The target, an alphaproteobacterial ribbon-helix-helix domain-containing protein: MSGPSASSTVLKRSLTIRGHRTSISLEEPFWRELQAIASGRGLPLARLVADLDAHRADGTNLSSLLRIFVLEAALERAGTDPDAATRGGDAPPPLAD

The starting antibody Fv: VH: EVQLVQSGAEVKKPGASVKVSCKASGYTFTVYKIHWVRQAPGQGLEWIGYINLFIDFTTYRRKFQGRVTMTADTSTSTVYMELSSLRSEDTAVYYCARGRGYGPSASAMDYWGQGTLVTVSS VL: DVQVTQSPSSLSASVGDRVTITCRSSQSLSYNDGHTYLSWYLHKPGKAPQLLIYEGSNRASGVPDRFSGSGSGTDFTLTISSLQPEDFATYYCQQAELFLYTFGQGTKVEIK

Co-folded model of the target and the binder:
């Protein structure tokens, strides 16, 4: 039997963020997606994480914030209109008129 | 049709709290974000934060951290914004706005409430 | 934080004029993922803001053809090709990045 899937295992990784070594614990799919997002934005991964960390509210775990960020970005990338399943016709999505 | 209907104007004293409601209709409430944006007299639009109802995630602009709380009641399709420790500079019209759905346009605010004037005076 | 700065802060124009408003961000809003995180809004006193342009260049539903958005990277432009009486308002650009949403300071378009 192979060991557990790497995708389900939380792995610790170190990044230098604004001159300080920071440990981040993420499952591999979140880590890969975070790297892909940084690449798509033309940012070093450490810079992306530093920018997100600067937005972090007191008491919020950084790894949890990064998972939420990855989730929101994946939902935006999916291209699925959340109203499409509830529409009965071809009406355009509602926008401010 | 999408509608966001806000509660009425409020007059408050410094140090008090205000809670503004935003009732949504005409769309699937729980799969969108609701933003709050304010405009003080003579000033531009200022983003306060949003609540993402799909993933139960709330974030605020840093200057409001510790003074603002956003909540939702899914049974009434209503979002609330509570701002505490009010100051005279918090006098503004407060708007709720829907964050556009999934996909590349999700960063836009496509439908807006009518606004709620909050006046903070001695 | 990503900041956006509009230019000009105000302008006076006549009906029929071509009006151009610029928005400059402190970092790129057009990324390799194909998305552009910039929107334009119109705001009149006593009314709610109205979305005009999303994703840099897409007109929102019901927005007249005279409104167009252009630009990429850090420099974006809203153009009104022939100003109408109903277009006298304050215009805002808005960025969205990294949980942070920021409006420009606004551009007031007034009747000359």

The site was largely helical. Heavy CDR2 and CDR3 lay along target E72, L75 and E76, light CDR3 covered a hydrophobic patch around target F69, and light CDR1 met target G40 and R41. Antibody residues are marked heavy or light and numbered sequentially along each chain; unmarked residues are the target's. All structures and binding effects were computed, not measured.

## Round 1

Heavy G101E and light Q27L/D33E changed peripheral positions: heavy G101 had no steady contact, light Q27 grazed target R47, and light D33 grazed G40. The variant was predicted to keep the parent's affinity. Heavy E101 rested on target L75 but approached the like-charged E72, so packing and repulsion may have cancelled. Light L27 reached target L43.

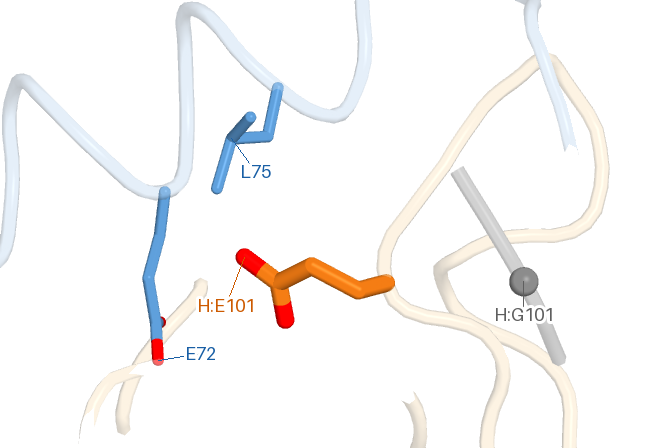
Heavy G101E near target E72 and L75, with the parent overlaid on the new pose (old side chain gray, new orange, target blue). Here and below, any dashes link polar atoms that lie close in one sampled model; some don't hold up in repeat predictions, and the text doesn't count them.

## Round 2

Heavy R100F/Y111M replaced a CDR3 arginine that brushed target P93 and a tyrosine without a steady partner. Predicted affinity stood level with the parent's. Neither new side chain engaged the target, so the added hydrophobicity probably went unused.

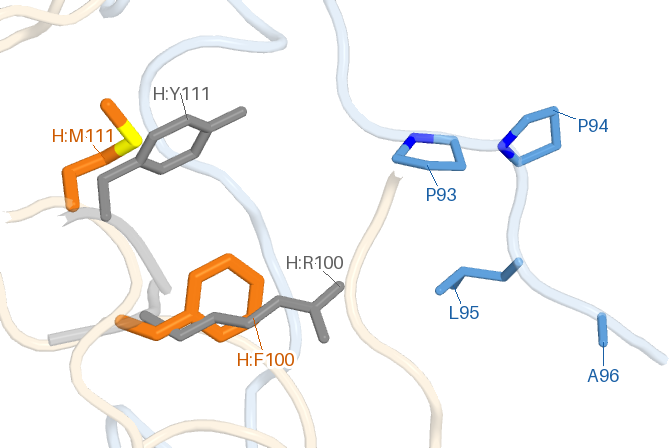
Heavy R100F/Y111M with target P93 through A96.

## Round 3

Of the residues replaced in heavy Y102M/D110M and light D33H, only heavy Y102 had a firm contact, with target L75. The modelled complex showed essentially unchanged binding. Heavy M102 covered the same leucine, apparently standing in for the ring, and the other new residues stayed clear.

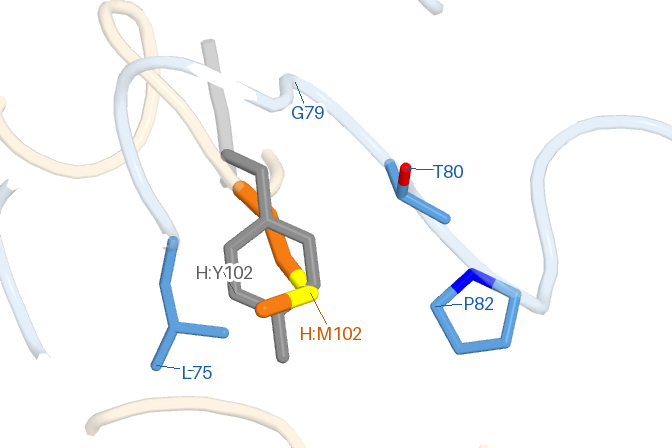
Heavy Y102M with target L75, G79, T80 and P82.

## Round 4

Heavy T28N, at a position without steady contact, accompanied light N32S/D33N. Light N32 had hydrogen-bonded to the backbone of target S39 and G40. The interface was predicted to bind no differently. Light S32 still bonded to target G40, suggesting that a smaller polar residue sufficed. New salt bridges from heavy R100 to target D81 and D83 brought no net benefit.

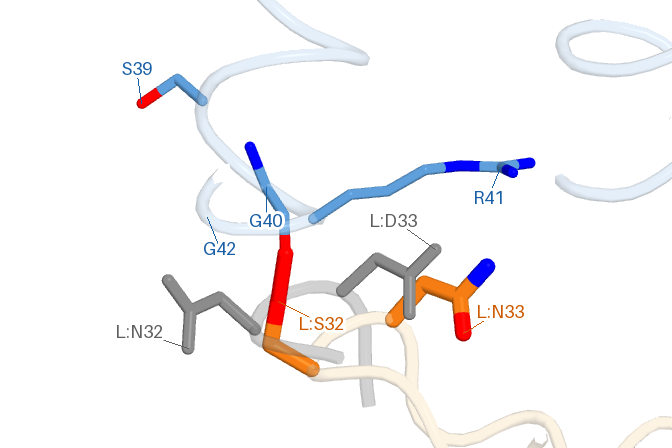
Light N32S/D33N beside target S39 through G42.

## Round 5

Heavy F54Q/Y102G removed aromatic rings from CDR2 and CDR3, both of which had leaned on target L75. The variant was predicted to gain a great deal of affinity and became the parent. In a shifted pose, heavy Q54 still lay against target L75, while heavy G102 skimmed L75, E76, G79 and T80. Shedding bulk may have let the loops settle better against the helix, though neither mutation was tested alone.

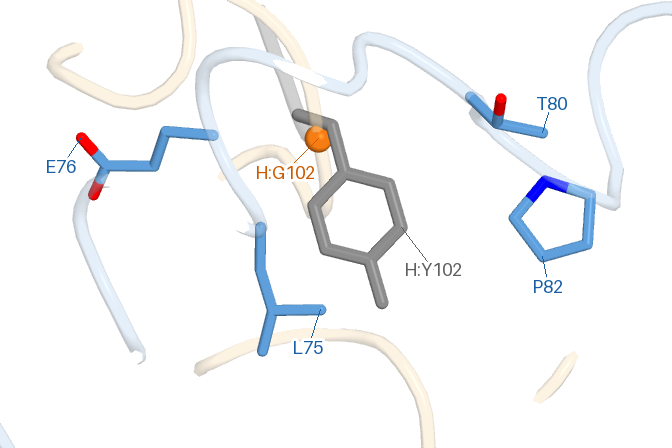
Heavy Y102G with target L75, E76, T80 and P82.

## Round 6

Heavy F57Y came with light N32W/L98I. Heavy F57 had covered target L65 and I68, light N32 had bonded to target S39 and G40, and light L98 had sat among target L48, D51, L52 and F69. Computed affinity remained about level with the parent's. Light W32 traded hydrogen bonds for packing against target I37 and G40, light I98 met target F69, E72, A73 and E76, and heavy Y57 kept I68. These exchanges seemingly balanced.

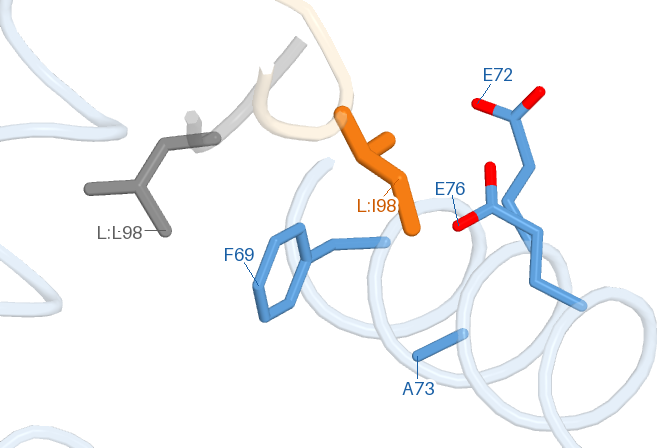
Light L98I with target F69, E72, A73 and E76, the parent overlaid on the new pose.

## Round 7

Heavy F57H/S105G replaced the phenylalanine over target L65 and I68 and a CDR3 serine with no steady contact. The modelled complex showed improved binding, and both mutations were carried forward. Heavy H57 kept target I68, while light F99 left target L52 and gained A73 and E76. The benefit may have come from the shifted pose, which either mutation could have caused.

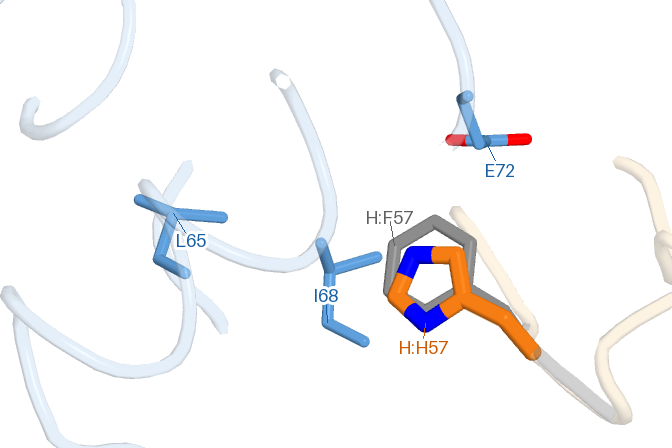
Heavy F57H with target L65, I68 and E72.

## Round 8

Heavy Y27I and light Q27M/E97D altered glancing contacts with target D83 and R47, and the salt bridge from light E97 to target R41. The interface was expected to bind much as before. Light D97 preserved the bridge, which evidently tolerated a shorter acid, and the other substitutions stayed peripheral.

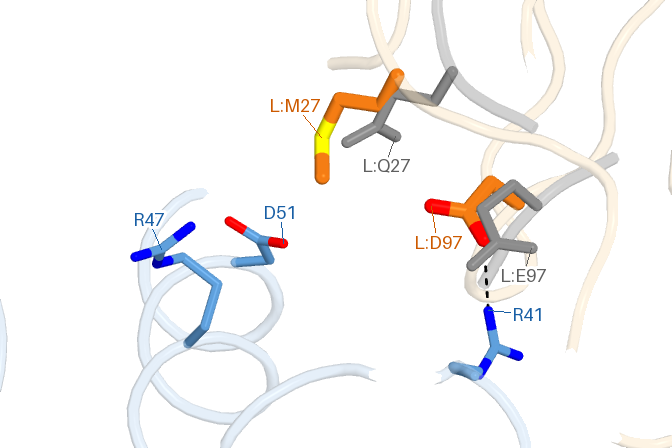
Light Q27M/E97D with target R41, R47 and D51.

## Round 9

Heavy G102R was combined with light N32S/L100R. The glycine had skimmed the target around G79, the asparagine had bonded to G40, and the leucine had rested on H55. The variant was predicted to retain the parent's affinity. Heavy R102 lay against target E76, A78 and P82, so this position apparently had room for a long side chain. Light R100 added a bond to the target H55 backbone, perhaps offset by light L98 losing target L52.

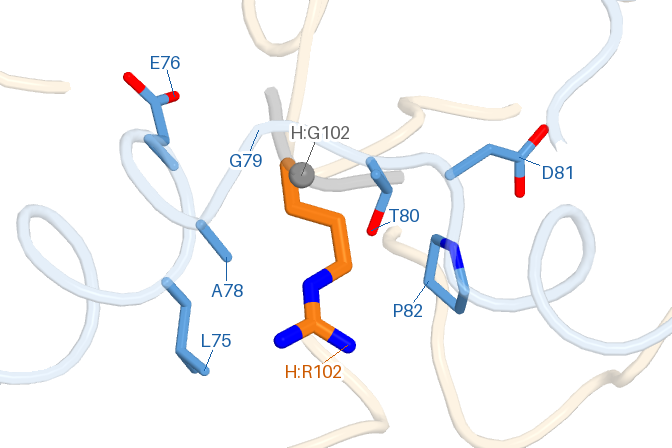
Heavy G102R with target L75, E76 and A78 through P82.

## Round 10

Heavy Y32D/H57D replaced a CDR1 tyrosine hydrogen-bonded to target D81 and D83 and the histidine on I68. Predicted affinity fell below the parent's. Heavy D32 made no steady contact, and heavy D57 only brushed target I68. Lost packing and extra negative charge facing an acidic surface were both plausible causes.

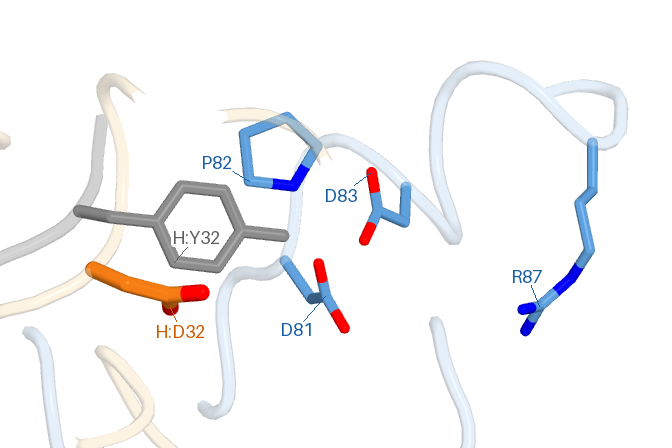
Heavy Y32D with target D81, P82, D83 and R87.

## Round 11

Heavy Y32F and light Y37F each removed a hydroxyl, from the tyrosine bonded to target D81 and D83 and from one grazing R41. Binding in the modelled complex was about unchanged. Heavy F32 lost the bonds, while light F37 settled onto target R41. Unless that packing compensated, the bonds mattered little, pointing to charge or heavy position 57 in the previous round.

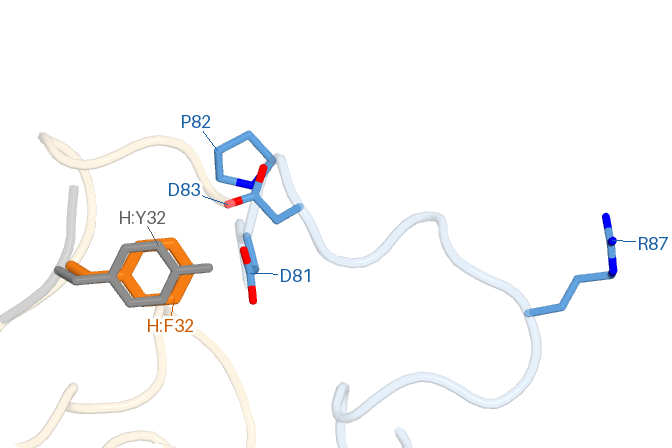
Heavy Y32F with target D81, P82, D83 and R87.

## Round 12

Heavy Y27R/H57I exchanged a tyrosine that grazed target D83 and the histidine against I68. The interface was predicted to bind about equally well. Heavy I57 contacted target I68 and E72, and heavy R27 just reached A91. Heavy position 57 therefore seemed not to need histidine specifically.

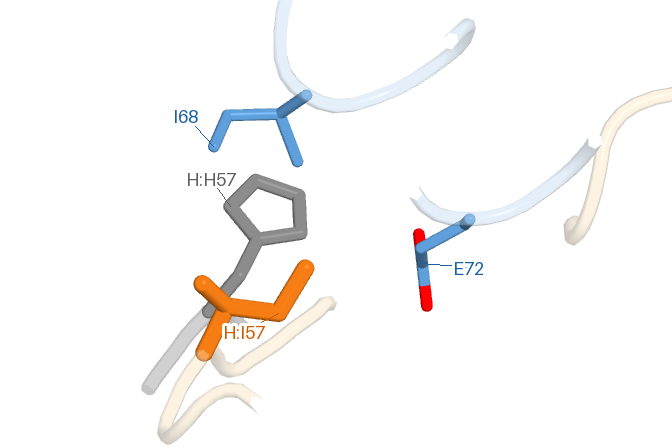
Heavy H57I with target I68 and E72.

## Round 13

Heavy V31R and light Y101F replaced a valine resting on target P82 and a tyrosine without steady contact. The variant was expected to match the parent's affinity. Heavy R31 kept target P82 but formed no salt bridge with the neighbouring aspartates, which may explain why its charge added nothing.

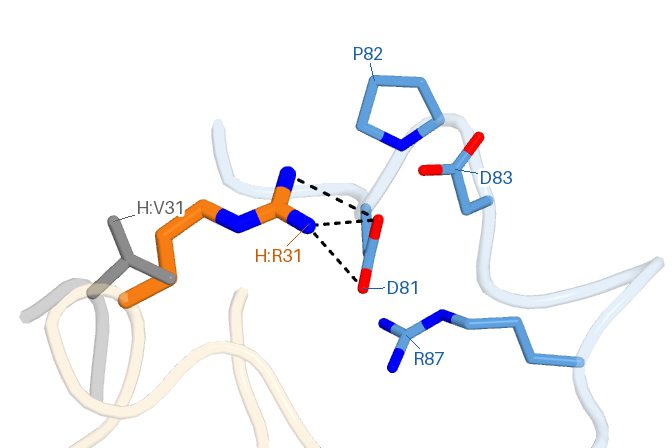
Heavy V31R with target D81, P82, D83 and R87.

## Round 14

Heavy Q54W and light S61K changed the glutamine on target L75 and a CDR2 serine that brushed D90. Computed affinity stood below the parent's. Heavy W54 still touched target L75, but the pose moved, and heavy T28 and heavy V31 lost their holds on target D83 and P82. A large ring here probably disturbed the seating, although light K61, which lacked steady contact, could have contributed.

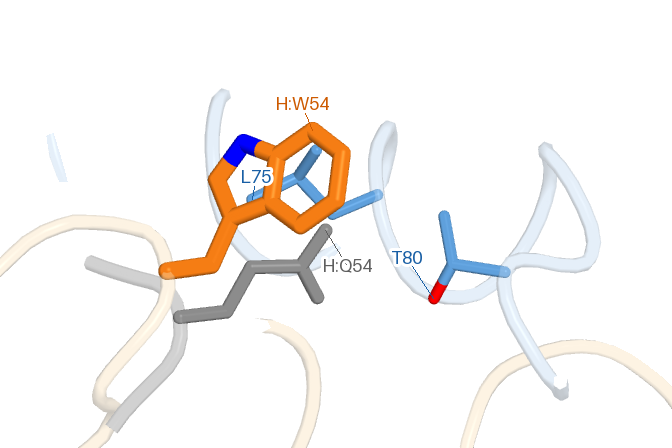
Heavy Q54W with target L75 and T80.

## Round 15

Heavy V31R returned alongside light Y31D/E97Y. The valine had rested on target P82, light Y31 had lain against target R41, and light E97 had salt-bridged that arginine. The modelled complex showed improved binding, and the variant became the parent. Light Y97 packed against target L43 and D51 and hydrogen-bonded to D51. Light Y37 settled onto target R41, which light D31 only grazed, and heavy R31 had no steady contact. The new tyrosine was the likeliest contributor, though no variant isolated it.

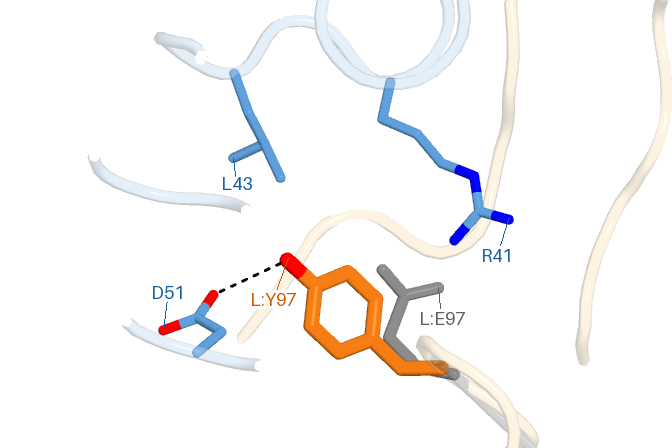
Light E97Y with target R41, L43 and D51.

## What the target favored

The round 15 variant ranked best, with predicted binding far better than the start's and a moderately confident interface. It carried heavy V31R/F54Q/F57H/Y102G/S105G and light Y31D/E97Y.

Its sequence: VH: EVQLVQSGAEVKKPGASVKVSCKASGYTFTRYKIHWVRQAPGQGLEWIGYINLQIDHTTYRRKFQGRVTMTADTSTSTVYMELSSLRSEDTAVYYCARGRGGGPGASAMDYWGQGTLVTVSS VL: DVQVTQSPSSLSASVGDRVTITCRSSQSLSDNDGHTYLSWYLHKPGKAPQLLIYEGSNRASGVPDRFSGSGSGTDFTLTISSLQPEDFATYYCQQAYLFLYTFGQGTKVEIK

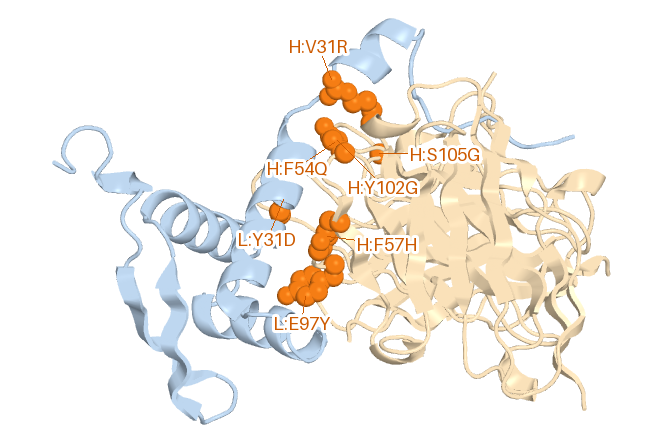
The final complex, target pale blue and binder pale orange, with side chains that differ from the start as orange spheres.

The predictions favored a close fit along the target helix from I68 to E76. Heavy Y50 and heavy N52 hydrogen-bonded to target E72, heavy I55 covered L71, and heavy G103 bonded to the E76 backbone. Hydrophobic light L98 and light F99 covered the target F69 patch, and a small polar residue at light 32 suited the G40 backbone, though tryptophan was tolerated. Most of these positions were never varied, so their importance was inferred from structure.

Among the mutations, always tested in groups, the predictions favored glutamine at heavy 54, glycines at heavy 102 and 105, histidine or isoleucine at heavy 57, and a tyrosine able to both pack and hydrogen-bond at light 97. They disfavored variants with a large aromatic at heavy 54 or paired aspartates at heavy 32 and 57, facing the target's acidic surface.